Reading an antibody interface on a DUF3107 domain-containing protein, one mutation at a time

The target is a DUF3107 domain-containing protein from Bacteria, possibly one domain of a longer chain: MAKETEERERVVLGLKGGGGLPLKLSTADRTRLFDSLEKGDWIDLDDEDGPVRVNCSQVVYVRSESEEHRVGFGLG

The binder is an antibody Fv, a heavy and a light variable domain. The starting design, our first template, is: VH: EVKLVESGGGLVQPGGSLTLSCATSGFTFSDSSMYWVRQTPEKRLEWVAYIYDDGIFPYYSDAVKGRFTISRDNAKNTLFLQMSRLKSEDTAVYYCARLKGGALEYWGQGTSVTVSS VL: DVVMTQTPLSLPVSLGDQASISCRSSQSFLSAFPSSYFHWYLQKPGQSPKLLIYKVSNRASGVPDRFSGSGSGTDFTLKISRVEAEDLGVYFCSQKPNIYESTFGGGTKLEIK

A model of the two together, with the target as the first chain:
């Protein structure tokens, strides 16, 4: 069985008009998101919970947390 | 072992209120997005409400928006659905369900809600 | 809004038969996203729904390999290569058009003749 081995990072997109959109995105999608934010384009993201289309011109901030800091790698 | 147990269903008159609870165990509740999904007497499945793992970001189907409130208590591993202004169309078996990897992997046994005059 | 149309509504079979259930979505998501959030659930008599197939073709834990899912675009199929008595129940297709919605087909009742 193939498994997803890539960790996802928690991010919150701050939206114009208020409110936020919490996402858990792969590294690849976080990179695509950052690039799209500079251009203000629409982007399609594969969030852990489902697909999402974001109008990046309506995003006023991104706040992110490393999944590593929340879970830890405590076991050998 | 994952367990989800709904409670709080019953018979209520139109316009009434009811609060459902879902007690969970066997997984890290605070890391899981959760759903309420209902099954009508015609056996159709309809999503009702979704809540993100931190409890801050709820979403509702159009059928219940403004009347129902989903919430969670992560310290007690419990999900809630506060229902108000109930209509006959809200008659259903209500399930809580855990979202994992984009799918509803675990469902409770359901609790029955009947709205009739 | 996404509408999921299942056919047939009722599927009577003999034990050991192949069974095939179709589901059509009113919207295609394969060209827009790297993953398709299309799933199958089975509700056995007297039970709650259980995940059977996730993301088109992946069997959930404990699901025997006689179950297979396929599809693309708007058309998806669930196949059972040899129906057993424990497969009786109602099969629901499902698709998530976004993070918080979950839409369901009307169900297909698998019955033993």
């Amino acid at each position: 069985m193939a498994k997803e081995t890539e960790e996802r990072e928690r991010v919150v997109l701050g939206l114009k008009g208020g409110g936020g959109l919490p996402l858990k995105l792969s590294t690849a999608d976080r990179t695509r998101l950052f690039d799209s934010l500079e251009k203000g384009d629409w982007i399609d993201l594969d969030d852990e919970d489902g697909p999402v289309r974001v109008n990046c011109s309506q995003v006023v901030y991104v706040r992110s947390e490393s999944e590593e800091h929340r879970v830890g790698f405590g076991l050998g | 072992e994952v367990k989800l147990v709904e409670s709080g269903g019953g018979l209520v008159q139109p316009g009434g209120s009811l609060t459902l609870s879902c007690a969970t165990s066997g997984f890290t509740f605070s890391d899981s997005s959760m759903y309420w999904v209902r099954q009508t007497p015609e056996k159709r499945l309809e999503w009702v409400a979704y809540i993100y793992d931190d409890g801050i970001f709820p979403y509702y189907s159009d059928a219940v928006k403004g009347r129902f409130t989903i919430s969670r208590d992560n310290a007690k591993n419990t999900l809630f659905l506060q229902m108000s202004r109930l209509k006959s169309e809200d008659t259903a078996v209500y399930y809580c369900a855990r979202l994992k990897g984009g799918a509803l992997e675990y469902w409770g046994q359901g609790t029955s809600v009947t709205v009739s005059s | 809004d996404v509408v999921m149309t299942q056919t047939p509504l009722s599927l009577p079979v003999s034990l050991g038969d192949q069974a095939s259930i179709s589901c059509r979505s009113s919207q295609s998501f394969l060209s827009a996203f790297p993953s398709s959030y299309f799933h199958w659930y089975l509700q056995k008599p007297g039970q709650s729904p259980k995940l059977l197939i996730y993301k088109v073709s992946n069997r959930a834990s404990g699901v025997p390999d006689r179950f297979s899912g396929s599809g693309s675009g708007t058309d998806f199929t669930l196949k059972i290569s040899r129906v057993e008595a424990e497969d009786l129940g109602v099969y629901f297709c499902s698709q998530k058009p976004n993070i918080y919605e979950s839409t369901f087909g009307g169900g297909t009742k698998l019955e033993i003749k």

Residues are numbered sequentially along each chain as shown, not by an antibody numbering scheme. Every structure and every binding result here comes from a prediction model; none has been measured in an assay.

The site lies mostly on the target's strands and mixes three kinds of surface. R10 and K24 are positive. G20, L21 and P22 offer a small, largely nonpolar patch. The stretch from D44 to V52 is rich in acids (D44, D46, D47, E48, D49) and ends in G50, P51 and V52. In the starting design the heavy chain covers R10, P22, K24 and D49, while the light chain covers D44 to V52. In each trial a mutation is tested on the current template, which changes only when a variant is predicted to do better.

1. What happens when heavy D31, in the first heavy CDR loop, loses its side chain through D31G? In the template, D31 forms a salt bridge with the target's R10. The mutation is predicted to be harmless: computed binding hardly moves, and the template stays. The salt bridge goes, but the backbone of G31 now hydrogen-bonds to K24. Heavy D53 also pairs with R10, which may be why the loss is tolerated.

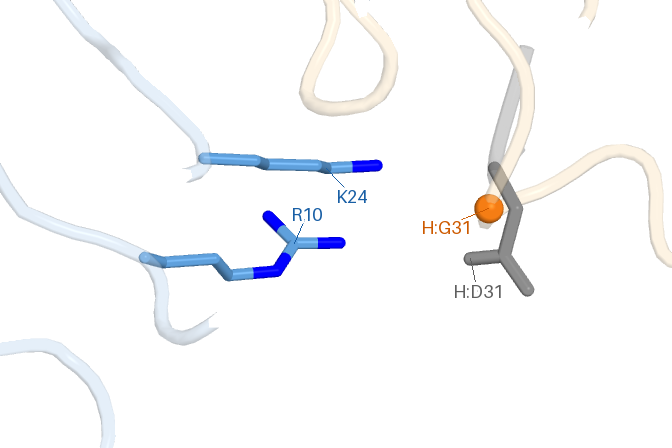
Heavy D31G beside the target's R10 and K24, with the old side chain in gray, the new one in orange and the target's residues in blue. In every panel, a dashed line is a polar contact in that particular model; the description keeps to bonds found in a majority of the models.

2. Can heavy S33 become an acid while light F33 becomes a flexible, non-aromatic side chain, as in heavy S33D / light F33M? Heavy S33 hydrogen-bonds to the target's D49, and light F33, in the first light CDR loop, lies against D44, P51 and V52. The pair is predicted to be very harmful, and the template stays. The model no longer settles on a binding pose, so there are no new contacts to read. Heavy D33 would probably face D49 with like charge, but the trial cannot separate the two mutations.

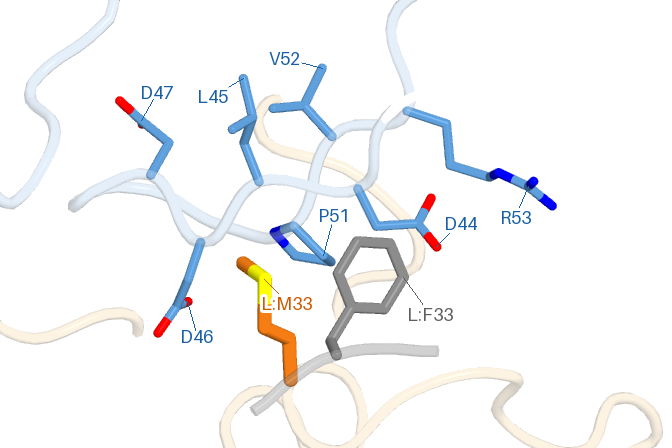
Light F33M laid onto the earlier design's pose, near the target's D44, D46, P51 and V52.

3. What do heavy Y59R / heavy L99Y do together? Y59, in the second heavy CDR loop, has no steady contact with the target, while L99, in the third, rests against D49. By the model, this variant is far less likely to bind, and the template is kept. No reliable pose emerges. The old contacts do not explain so large a drop, nor do they show which mutation matters more.

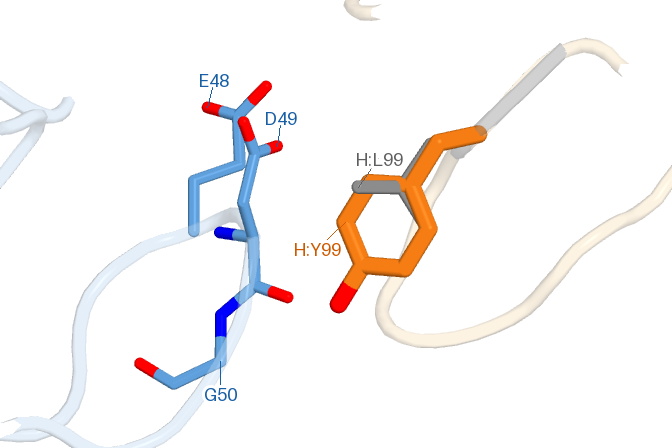
Heavy L99Y laid onto the earlier design's pose, near the target's E48, D49 and G50.

4. Does light P34, in the first light CDR loop, need to be a proline, or will P34A serve? The proline sits against the target's D46. Computed binding goes up plainly, and A34 is carried forward in a new template. The alanine itself makes only slight contact with P51, while neighboring light F33 now reaches D46. Two heavy-chain contacts disappear from the model: the D31 salt bridge with R10 and the backbone pairing of G102 with E48. The contacts alone therefore do not account for the gain.

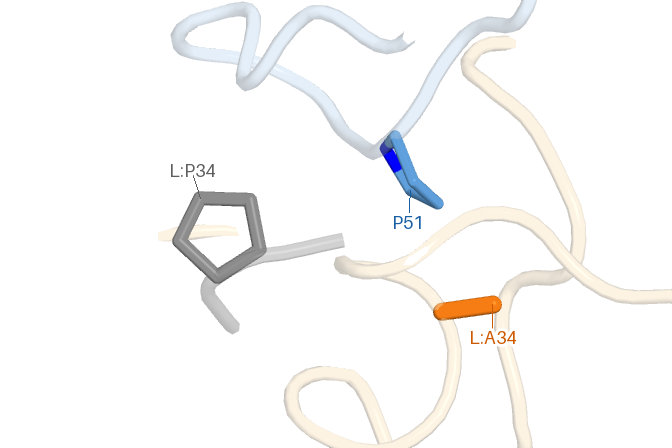
Light P34A, with the old binder laid onto the new pose, beside the target's P51.

5. Could a large aromatic replace the acid at heavy position 53, as in D53W? D53, in the second heavy CDR loop, forms salt bridges with the target's R10 and K24. The swap is predicted to be very harmful, so D53 stays. W53 does find contacts, lying against R10, P22 and K24, and D31 regains its bond to R10. Meanwhile, heavy Y52 loses its hydrogen bond to R10 and its contact with K24. The likely reason is charge: tryptophan has none to pair with two positive residues.

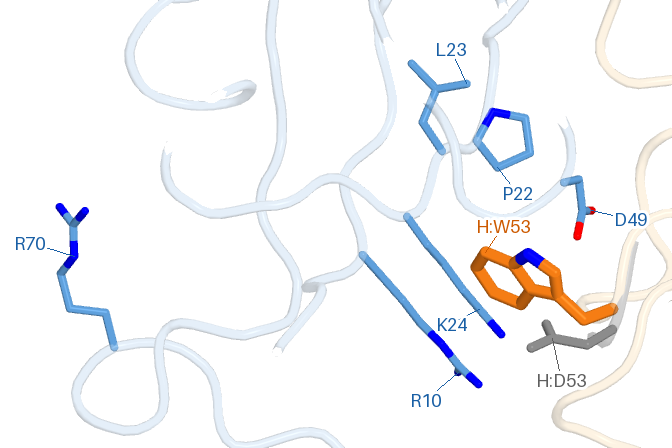
Heavy D53W among the target's R10, P22, K24 and neighboring residues.

6. How does the template respond to heavy F57D / light P97L? Heavy F57 lies over the target's G20 and P22; light P97, in the third light CDR loop, only grazes P51. The double mutant is far less likely to bind, by the model, and is set aside. Its pose is too uncertain to interpret. A charged aspartate is probably a poor match for the nonpolar patch at G20 and P22, though P97L may share the blame.

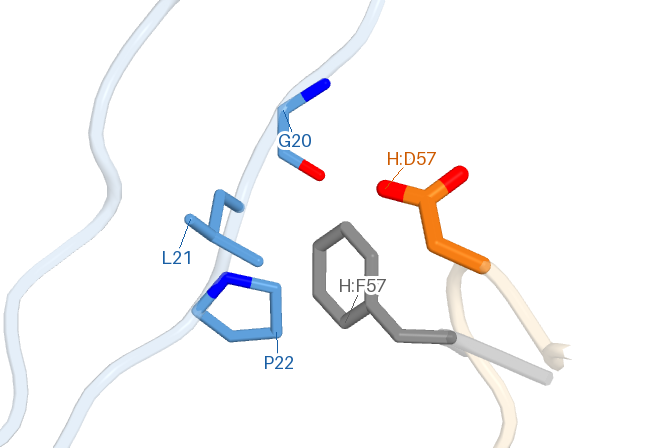
Heavy F57D near the target's G20, L21 and P22.

7. Heavy L99 rests against an acid, D49, so would a positive side chain suit the spot better, as in L99K? Computed binding goes down sharply, and leucine stays. The model offers no dependable pose for K99. Simple charge matching would have favored lysine beside D49, so the contacts leave this result unexplained.

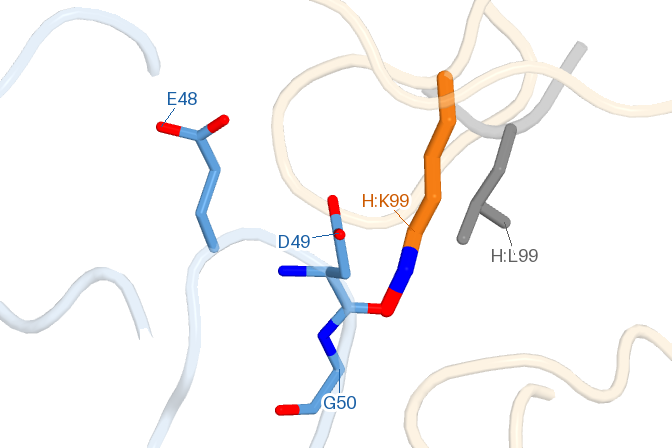
Heavy L99K near the target's E48, D49 and G50.

8. What if two polar contacts are altered at once, with heavy D53T / light Y37M? D53 pairs with R10 and K24. Light Y37 hydrogen-bonds to D46 and to the backbone of D47, and lies against D46, G50 and P51. The combination is predicted to be very harmful; the template does not change. Again the model reaches no clear pose. Threonine has no charge and methionine has no hydroxyl, so both sets of polar contacts are probably weakened, but their shares cannot be told apart.

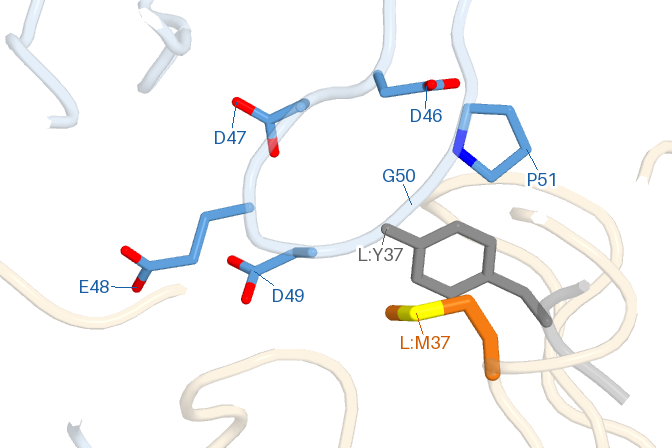
Light Y37M near the target's D46, D47, G50 and P51.

9. Is there room for one more methyl group at heavy G101, in the third heavy CDR loop, through G101A? The glycine touches the target's E48 only lightly. The mutation is predicted to be harmless, with no real gain, so the template keeps its glycine. A101 makes the same light contact with E48, and the added group is probably too small to matter.

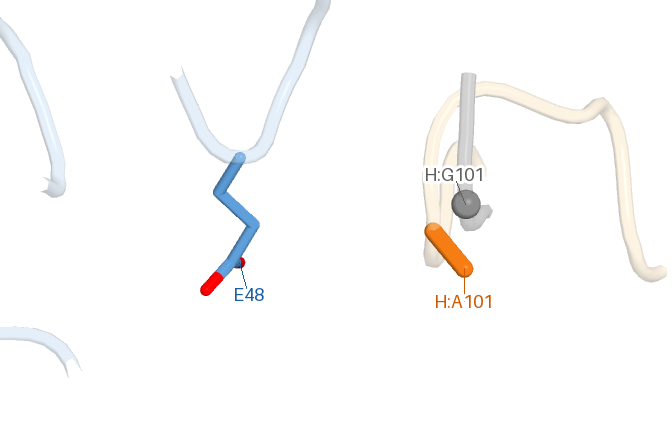
Heavy G101A beside the target's E48.

10. Light F33 sits among acids, so what does a positive charge do there, as in F33R? In the current template, F33 lies against D44, L45, D46 and P51. The variant is less likely to bind, by the model, and F33 is retained. R33 forms salt bridges with D29 and D46 and still touches D44, but it comes close to the target's own R32 and no longer covers L45 or P51. The new charge pairs probably do not repay the lost nonpolar contact.

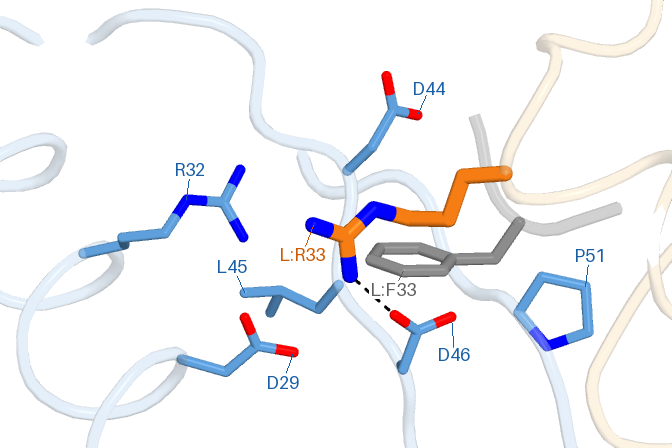
Light F33R among the target's D29, R32, D44, L45, D46 and P51.

11. Does the same kind of charge work one position earlier, with light A32R? A32 lies against the target's D44 and hydrogen-bonds to it through its backbone. Computed binding stays level, and the template is unchanged. The new arginine still rests against D44, but the backbone bond is no longer seen, and the side chain sits near the target's R32. Attraction to the acid and repulsion from the arginine may roughly cancel.

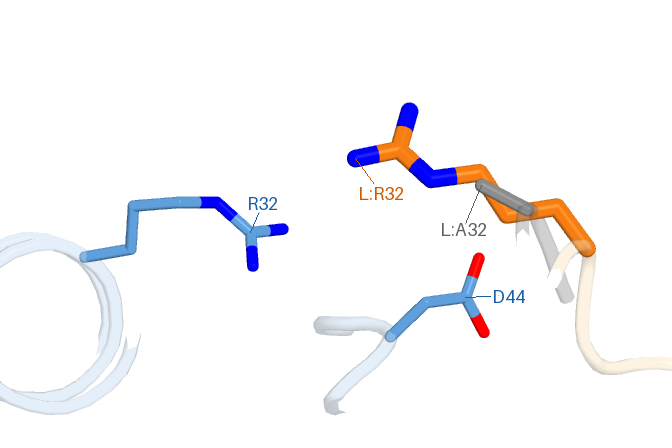
Light A32R beside the target's R32 and D44.

12. Can light Y37 become an acid, as in Y37E? The tyrosine hydrogen-bonds to D46 and to the backbone of D47, and covers D46, G50 and P51. The change is predicted to be very harmful, and Y37 remains. No trustworthy pose results. Here the mutation stands alone, and the likely reason is that a negative side chain is repelled by D46 and D47.

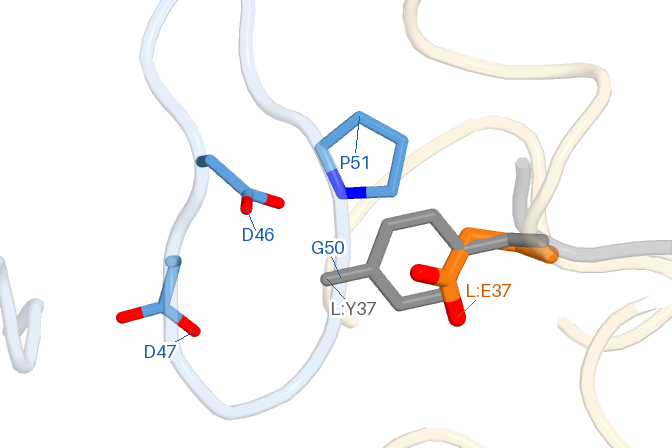
Light Y37E near the target's D46, D47, G50 and P51.

13. What do heavy K100R / light I99K bring? Heavy K100 has no steady contact with the target. Light I99, in the third light CDR loop, lies against D47, G50 and V52, and its backbone pairs with that of P51. Together the mutations are predicted to be helpful, and both enter the template. K99 keeps the backbone pairing, forms a salt bridge with D47 and hydrogen-bonds to the backbone of P22; heavy R100 rests against M1. Lysine's positive charge likely suits this acidic stretch, but the trial does not isolate either mutation's share.

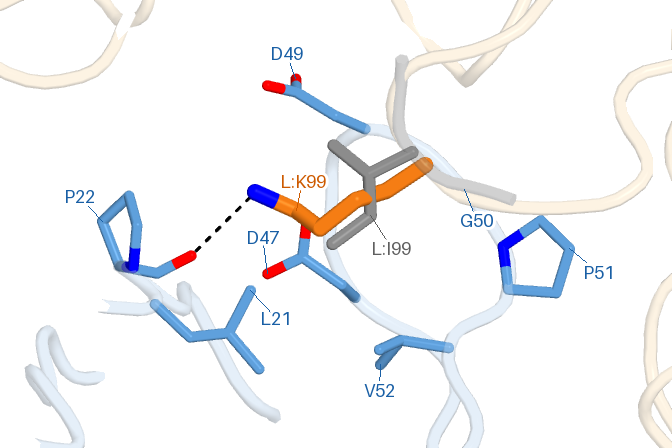
Light I99K near the target's P22, D47, D49, G50 and P51.

14. Heavy I56, in the second heavy CDR loop, has no steady contact; can I56R give it one? This variant is more likely to bind, by the model, and R56 joins the template. The arginine forms a salt bridge with the target's E65, although it also lies near the positive R63. Light Y100 now touches L21 as well. The new charge pair with E65 is the likely source of the gain.

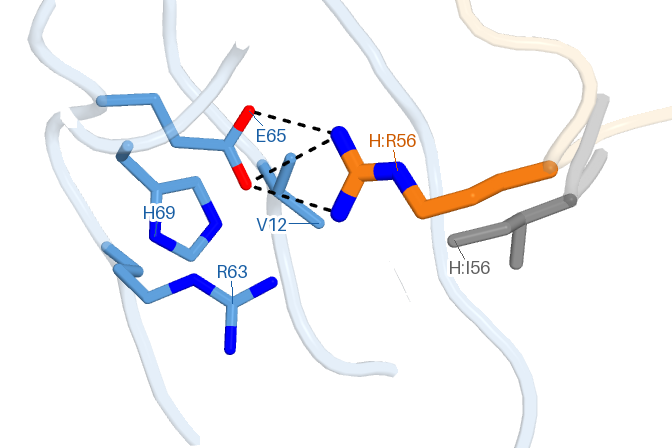
Heavy I56R near the target's V12, R63, E65 and H69.

15. Must heavy position 57 be aromatic, or is F57L enough? F57 now covers V12, G20 and P22. The exchange is predicted to be harmless, neither raising nor lowering computed binding noticeably, so the template keeps phenylalanine. L57 lies against L21 and P22; R56 reaches P22 and light K99 reaches L23, while heavy Y52 loses its bond to R10 and light Y100 its contact with L21. Leucine is also nonpolar, which probably explains why it is tolerated.

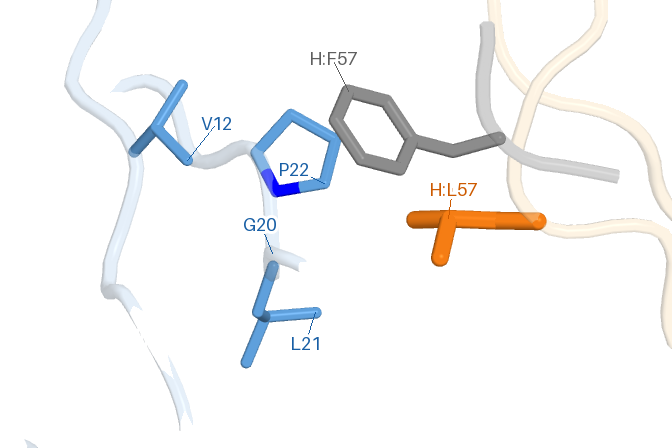
Heavy F57L near the target's V12, G20, L21 and P22.

The best design is therefore the template from trial 14, carrying light P34A, heavy K100R, light I99K and heavy I56R. The model ranks it far above the starting design: VH: EVKLVESGGGLVQPGGSLTLSCATSGFTFSDSSMYWVRQTPEKRLEWVAYIYDDGRFPYYSDAVKGRFTISRDNAKNTLFLQMSRLKSEDTAVYYCARLRGGALEYWGQGTSVTVSS VL: DVVMTQTPLSLPVSLGDQASISCRSSQSFLSAFASSYFHWYLQKPGQSPKLLIYKVSNRASGVPDRFSGSGSGTDFTLKISRVEAEDLGVYFCSQKPNKYESTFGGGTKLEIK

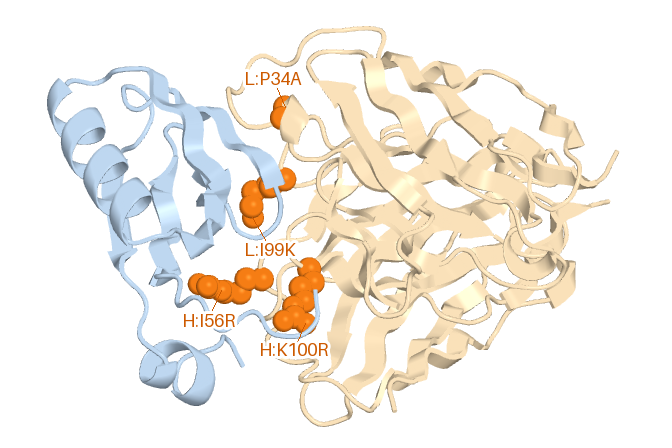
The whole final complex, with the target in pale blue, the binder in pale orange and the side chains that differ from the start shown as orange spheres.

What does this target want from a binder? The predictions favor an acid at heavy 53, facing R10 and K24: tryptophan fails there alone, and threonine fails in a pair. They favor tyrosine at light 37, where one side chain both hydrogen-bonds and covers surface; glutamate fails alone, methionine only in company. At light 33 phenylalanine is preferred to arginine, while methionine was never tested by itself. Heavy 57 seems to need a nonpolar side chain, with phenylalanine and leucine about equal and aspartate doubtful, since it was tried only in a pair. Heavy 99 favors leucine, for reasons the contacts do not reveal.

Positive charge is predicted to help where it meets an acid without giving up much else: arginine at heavy 56 near E65 and, with less certainty, lysine at light 99 near D47. It is no general remedy, as light F33R and heavy L99K show. Alanine is favored over proline at light 34, while heavy 31, heavy 101 and light 32 tolerate the single changes tried. The main things to avoid are acids facing the D44 to D49 stretch, and the loss of the negative charge that meets R10 and K24.